The starting design was a 116-residue nanobody directed at an AraC family transcriptional regulator from the Terrabacteria group.

Target sequence: MVNLVESFIFERLPEPDPNVGLVNDIASAIREDRTLIKVEDAVRQTGLHKRTLQRLFDRYVGVSPKWVIRRYRLHDAAERMEQGDPPDWLELSSELGYYDQSHFIRDFKSIVGTSPQNYIRNHE

Starting nanobody: EVQLVESGGGLVQAGGSLRLSCAASGSISPDSNMGWYRQAPGKQRVVVASILYDGATLYSNSVKGRFTISRDNAKNTVYLQMNSLKPEDTAVYYCWLSDENGDLYWGQGTQVTVSS

Predicted structure:
Amino acid sequence: MVNLVESFIFERLPEPDPNVGLVNDIASAIREDRTLIKVEDAVRQTGLHKRTLQRLFDRYVGVSPKWVIRRYRLHDAAERMEQGDPPDWLELSSELGYYDQSHFIRDFKSIVGTSPQNYIRNHE
Amino acid sequence: EVQLVESGGGLVQAGGSLRLSCAASGSISPDSNMGWYRQAPGKQRVVVASILYDGATLYSNSVKGRFTISRDNAKNTVYLQMNSLKPEDTAVYYCWLSDENGDLYWGQGTQVTVSS
């Protein structure tokens, strides 16, 4: 009787926000799948509308899905550079939707620790 | 508002089949995506299958080839046909609906138990 009452009470407690687990699962997929370059790729993997993904990330992460994708892909590019297999930086910048070179260079420096120009100079 | 009601869960032996249904009611957008999510006891909730408004279907690798998602637009109902069930498919299965406004709705869940 006592154990049954305690079990009933635990079942009545507020459940954790299910969207936290969902967001964590999506963020992990973005981190682990290097072919995921655009928000539309995340739509194809989850089935959620793009606007749903944007609202989830705004509320639970504090940044857009596009920003999260860019961070992980640039981190992956830095790892490739350290392994001696640097990506085509112009192609990567275009695929990630950078139209402003100063923003690309800023984000690249934040992750890699040096500019694309310094990298090119060192390998010419 | 949208309400989702799942049905069709139950106990089945390994190798058996079940068909889940999720009936949507309320203000259903024609551009709604729907799908299924499952959670085993003590485990993280994971995506199972999705059907987009344009008819495209998506499956997790663990269910691909065994599960089939389909949709009856006249009834605003999505189905999950589950074949070749395994004990590891035991979970609460949740229906969800994502609309173009960015709203996300969840059903109450239906228990599926696969005995060996």

All structures and binding outcomes here were predictions, untested by experiment. Residues are numbered sequentially along each chain, not by an antibody scheme.

The nanobody sat across the target's Gly47–Leu48–His49 loop and the nearby helices. CDR1 and CDR2 met the loop and the helix before it, while CDR3 reached Leu48 and the following helix, which presented Arg51, Thr52 and Arg55. The nanobody's framework also took part, contacting target Pro18, Asn19 and Leu22.

## Mutant 1: Asn33→Asp

In CDR1, Asn33 hydrogen-bonded to the backbone of target Gly47 and lay against His49. With Asp there, the predicted grip on the target tightened, and this became the working design. Asp33 formed a salt bridge with target Arg51, a plausible benefit of adding negative charge without adding bulk. Other contacts rearranged too: binder Tyr37 replaced Ser50 in bonding to the backbone of target Thr46.

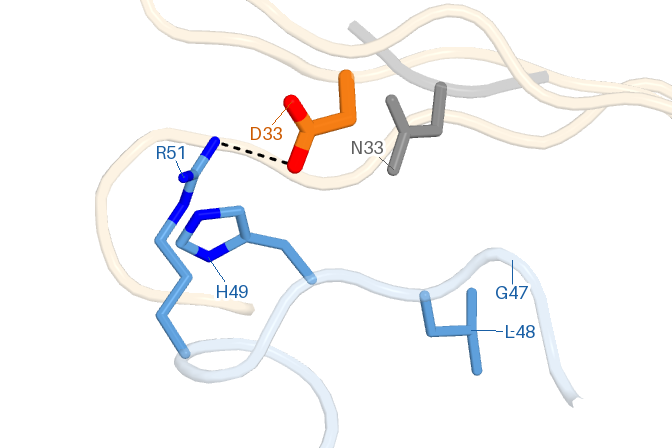
Asn33→Asp, with the old side chain in gray, the new one in orange, and target Gly47, Leu48, His49 and Arg51 in blue. These views use one predicted model apiece and draw its polar contacts as dashes; the description keeps to bonds found in a majority of the models.

## Mutant 2: Asp31→Glu

Asp31 of CDR1 used its backbone to hydrogen-bond with target Arg51. Taken on its own, Asp31→Glu appeared to favor binding in the model, and it was carried forward. Glu31 kept the same bond, while binder Leu104 gained contacts with target Asn19 and Leu56. Nothing at position 31 itself explained the improvement, so the effect may have been indirect.

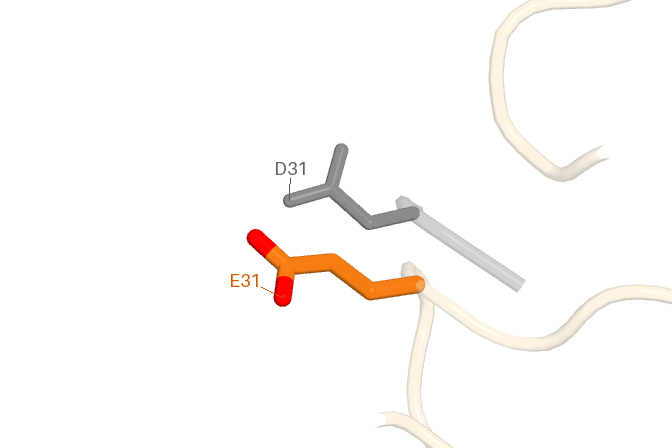
Asp31→Glu, with no target residue near enough to be drawn.

## Mutant 3: Asp33→Tyr

Binder Asp33 held the salt bridge to target Arg51. Predicted affinity for the Tyr mutant went down sharply, and Asp stayed. The ring rested against target Leu48 and His49, while Arg51 lost both the bridge and its contacts with binder Glu31 and Tyr53. A bulky aromatic probably disrupted the arrangement around that arginine.

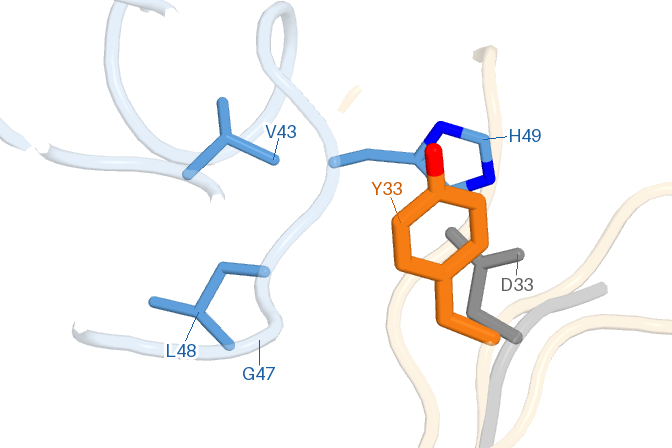
Asp33→Tyr near target Gly47, Leu48 and His49, with the old binder laid onto the new pose.

## Mutant 4: Ser98→Gly

Ser98 in CDR3 sat against target Thr52 and hydrogen-bonded to it. The Gly mutant was predicted to bind about as well as the working design and was not adopted. Gly98 only grazed target Arg51 and Thr52, suggesting that the serine's hydrogen bond was dispensable.

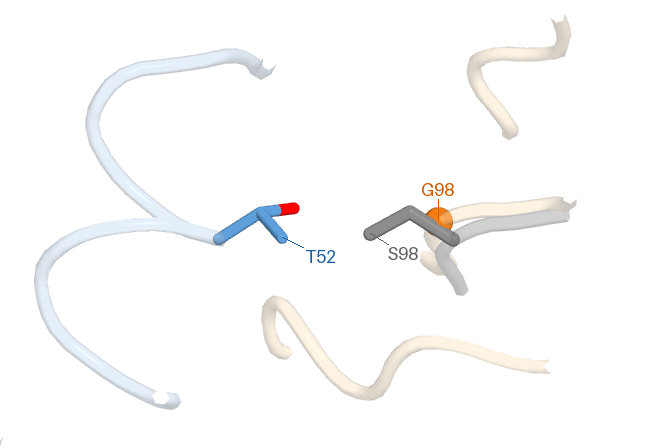
Ser98→Gly beside target Thr52.

## Mutant 5: Ser98→Lys

The same serine, the partner of target Thr52, was next replaced by a long, positively charged lysine. In simulations of the complex, this mutant bound far less favorably than the working design. No reliable pose emerged. Crowding was a likely cause, perhaps compounded by repulsion from target Arg51 and Arg55.

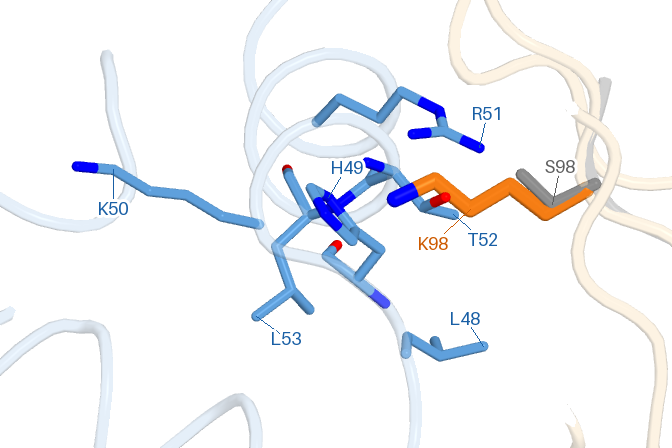
Ser98→Lys laid onto the earlier design's pose, near target Leu48, His49, Arg51 and Thr52.

## Mutant 6: Ser98→Asn

Asparagine put an amide in place of the binder hydroxyl beside target Thr52. Per the model, Ser98→Asn probably impaired recognition severely. The nanobody could not be placed with confidence. Because asparagine is neutral and can hydrogen-bond, its size seemed a likelier problem than its polarity.

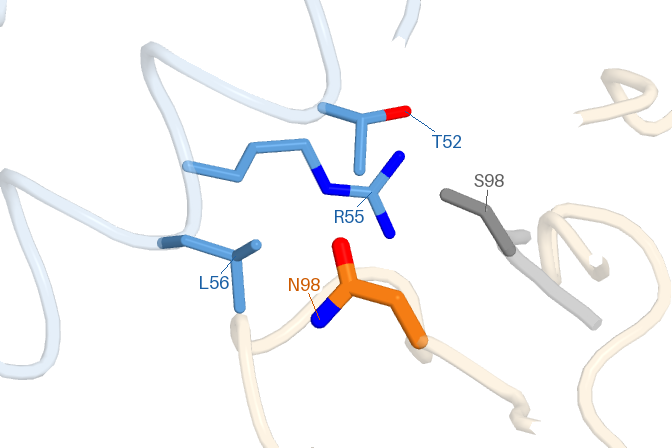
Ser98→Asn with target Thr52, Arg55 and Leu56.

## Mutant 7: Leu58→Lys

Leu58 of CDR2 rested on target Arg44 and Gly47. With Lys substituted, the modelled grip neither tightened nor loosened, and Leu was retained. Lys58 just brushed target Val43, and binder Ser50 no longer nestled against target Gly47. The leucine's contacts were apparently not essential, and a flexible lysine may have been able to turn its charge toward solvent.

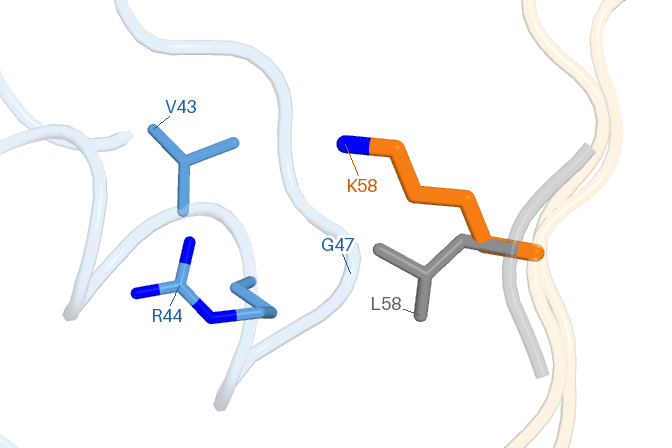
Leu58→Lys with target Val43, Arg44 and Gly47.

## Mutant 8: Glu31→Gly

Binder Glu31 reached target Arg51 through a backbone hydrogen bond. By itself, Glu31→Gly appeared neutral for predicted binding, so Glu remained. Gly31 preserved the bond, and the backbone of binder Glu100 also bonded to that arginine. Since the side chain could go entirely, the earlier gain may have owed more to removing Asp than to introducing Glu.

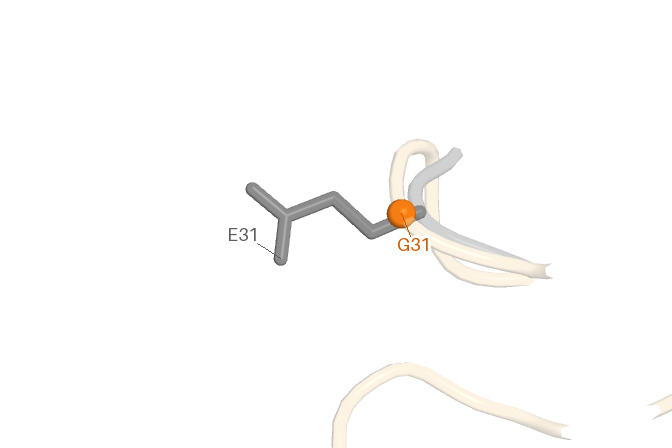
Glu31→Gly, with no target residue close enough to appear.

## Mutant 9: Leu58→Gln

Polar glutamine replaced the binder leucine that lay on target Arg44 and Gly47. Predicted affinity fell steeply. The nanobody shifted, bringing Gln58 against target Val43 and the loop from Gly47 to His49. Binder Asp33 gained bonds to target Thr52 and Arg55, but binder Glu31 and Tyr37 lost theirs to target Arg51 and Thr46. The new contacts seemingly could not compensate for leaving the original pose.

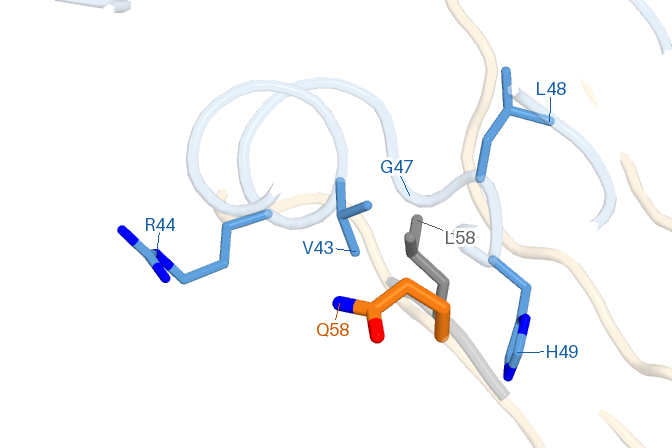
Leu58→Gln near target Val43, Arg44, Gly47, Leu48 and His49, with the old binder laid onto the new pose.

## Mutant 10: Asp103→Pro

Asp103 in CDR3 lay alongside target Arg55 and formed a salt bridge with it. The Pro mutant probably bound worse, according to the prediction. Pro103 made only faint contact with target Asn19, and binder Leu104 came away from target Thr52. Although the backbone of binder Asp99 picked up target Arg55, the lost charge pair and proline's constraint on the loop may have outweighed that gain.

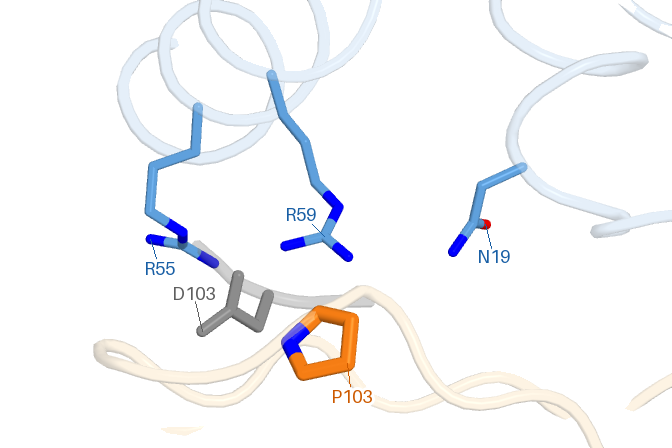
Asp103→Pro with target Asn19, Arg55 and Arg59.

## Mutant 11: Asn101→Asp

Asn101 of CDR3 only skimmed target Arg51 and Arg55. In the simulated complex, the Asp mutant bound about as favorably as the working design, which stayed unchanged. Asp101 remained at the margin of both arginines and formed no salt bridge. An acid apparently needed suitable geometry, as well as positive neighbors, to help.

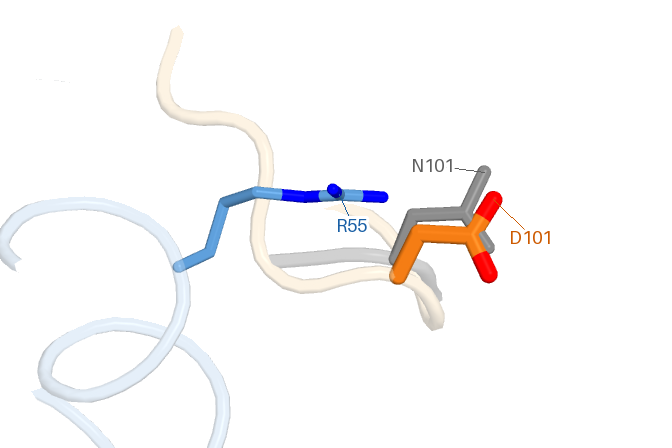
Asn101→Asp near target Arg55.

## Mutant 12: Leu58→Phe

Phenylalanine, larger but still hydrophobic, replaced binder Leu58 over target Arg44 and Gly47. The model indicated that recognition was probably much impaired. Phe58 lost those contacts and scarcely reached target Val43. Lysine had done the same without penalty, so the contacts did not explain the result, though a rigid ring may have been harder to accommodate.

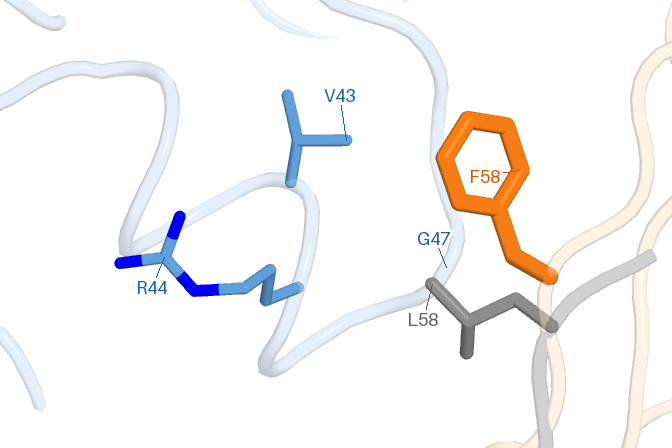
Leu58→Phe with target Val43, Arg44 and Gly47.

## Mutant 13: Glu100→Ile

Glu100 in CDR3 had only glancing contact with target Arg51. Considered alone, Glu100→Ile appeared to make little difference to computed binding and was not kept. Ile100 was just as peripheral, which suggested that the glutamate's charge contributed little.

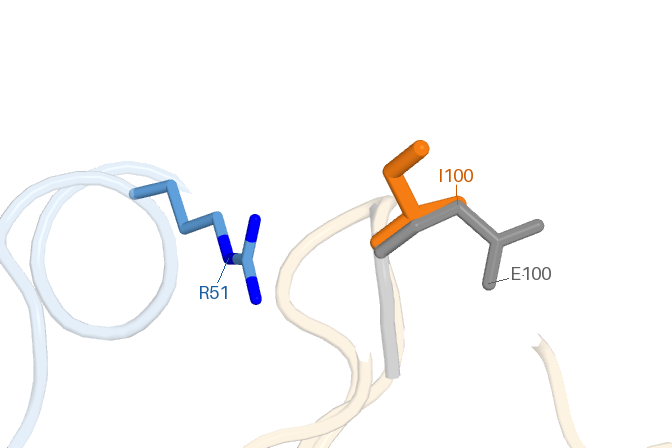
Glu100→Ile near target Arg51.

## Mutant 14: Glu100→Asp

This substitution shortened the binder's acid at the edge of target Arg51 by one methylene group. Predicted affinity dropped a long way. There was no trustworthy pose, and thus no contacts to explain why. With isoleucine tolerated and the charge unchanged, one possibility was that aspartate favored a different CDR3 conformation.

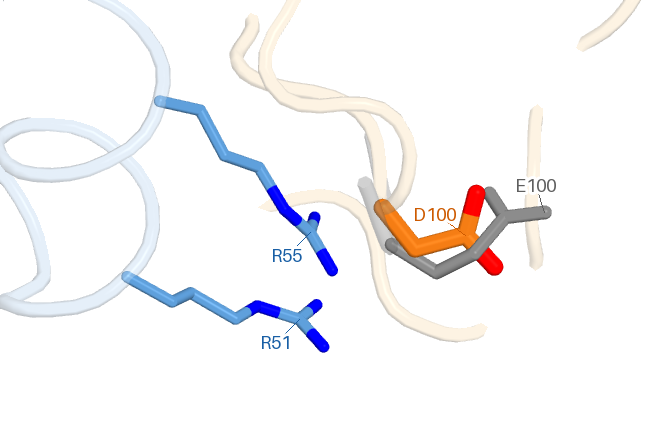
Glu100→Asp with target Arg51 and Arg55.

## Mutant 15: Asp33→Gln

Neutral glutamine replaced the binder aspartate paired with target Arg51. The computed grip was neither tighter nor looser, and Asp33 stayed. Gln33 hydrogen-bonded to the backbone of target Gly47 and His49 and leaned on Leu48 and His49. These loop contacts probably offset the missing salt bridge, with glutamine's extra reach perhaps serving better than the original asparagine.

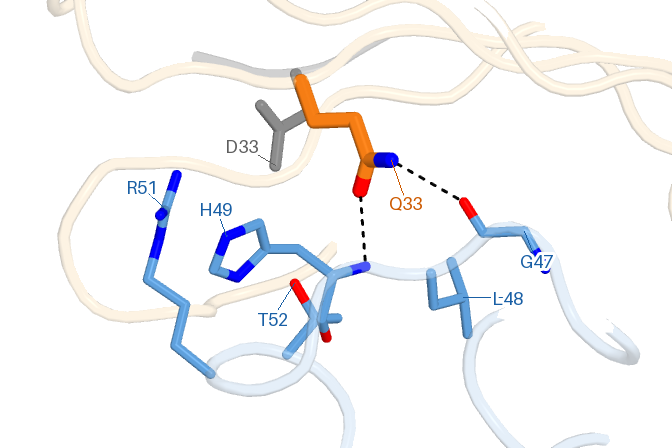
Asp33→Gln with target Gly47, Leu48, His49 and Arg51.

## Mutant 16: Gly102→Tyr

Gly102 of CDR3 lightly touched target Arg51, Thr52 and Arg55. Per the model, Gly102→Tyr probably left recognition intact, and it was not carried forward. The ring settled against those same residues, but target Arg51 lost its interactions with binder Glu31, Asp33 and Tyr53. The gains and losses appeared to cancel.

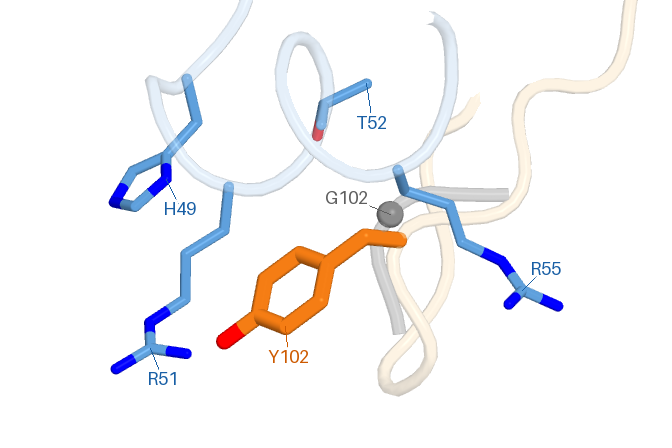
Gly102→Tyr with target His49, Arg51, Thr52 and Arg55.

## Mutant 17: Ser98→Thr

Threonine added a methyl group to the binder serine that bonded to target Thr52. Simulated binding was far less favorable than for the working design. The pose moved, leaving Thr98 in marginal contact with target Thr52, Arg55 and Leu56 and breaking binder Asp103's salt bridge. Even a small branch seemed too much for this position.

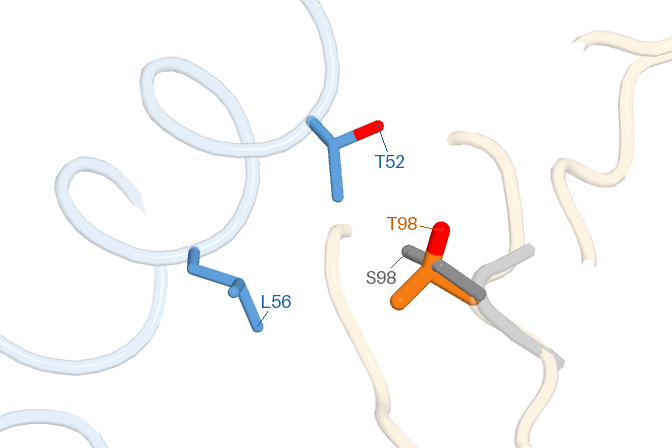
Ser98→Thr near target Thr52 and Leu56, with the old binder laid onto the new pose.

## Mutant 18: Leu104→Gly

Leu104 of CDR3 was tucked among target Asn19, Leu48, Thr52 and Leu56, with its backbone hydrogen-bonded to Asn19. In the model, Leu104→Gly probably damaged recognition badly. No dependable placement was found. Removing the side chain likely emptied a largely hydrophobic contact and may also have loosened the loop.

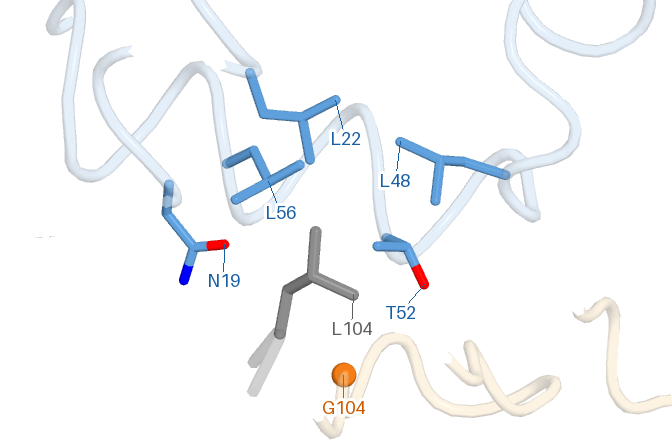
Leu104→Gly with target Asn19, Leu22, Leu48, Thr52 and Leu56.

## The resulting design and what the target favored

The best design was mutant 2, carrying Asn33→Asp and Asp31→Glu. It was predicted to bind far better than the starting nanobody, with moderate confidence in its modelled interface.

Final sequence: EVQLVESGGGLVQAGGSLRLSCAASGSISPESDMGWYRQAPGKQRVVVASILYDGATLYSNSVKGRFTISRDNAKNTVYLQMNSLKPEDTAVYYCWLSDENGDLYWGQGTQVTVSS

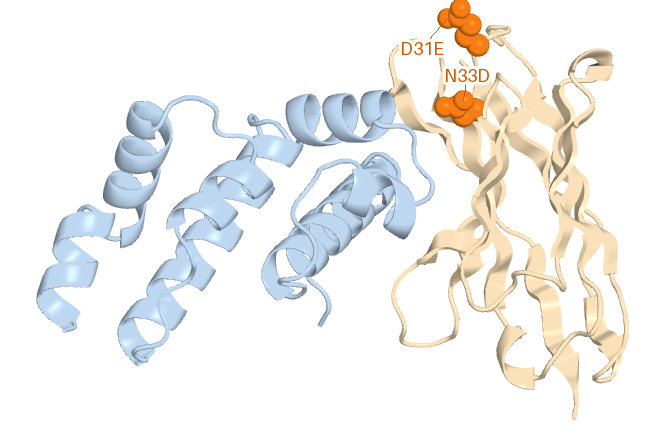
The final complex, with the target in pale blue, the binder in pale orange, and the Asp31→Glu and Asn33→Asp side chains as orange spheres.

The predictions favored a binder that covered the target's Leu48 and Leu56 with a hydrophobic side chain and met its neighboring arginines with well-placed acids. Binder Leu104 supplied the cover, while Asp103 paired with target Arg55 and Asp33 with target Arg51. Glutamine served about equally at binder position 33, apparently by bonding to the target loop instead. Position 31 made its contact through the backbone, with Glu or Gly preferable to Asp. Binder Tyr37, Trp96 and Trp106 added aromatic contacts, though their importance went untested.

The predictions also favored keeping binder position 98 as small as Ser or Gly, and position 58 as Leu or Lys rather than Gln or Phe. They argued against Tyr at 33, Asp at 100, Pro at 103 and Gly at 104. Extra charge at 101 or bulk at 102 brought no predicted benefit, and neither did new contacts gained by shifting the nanobody's pose.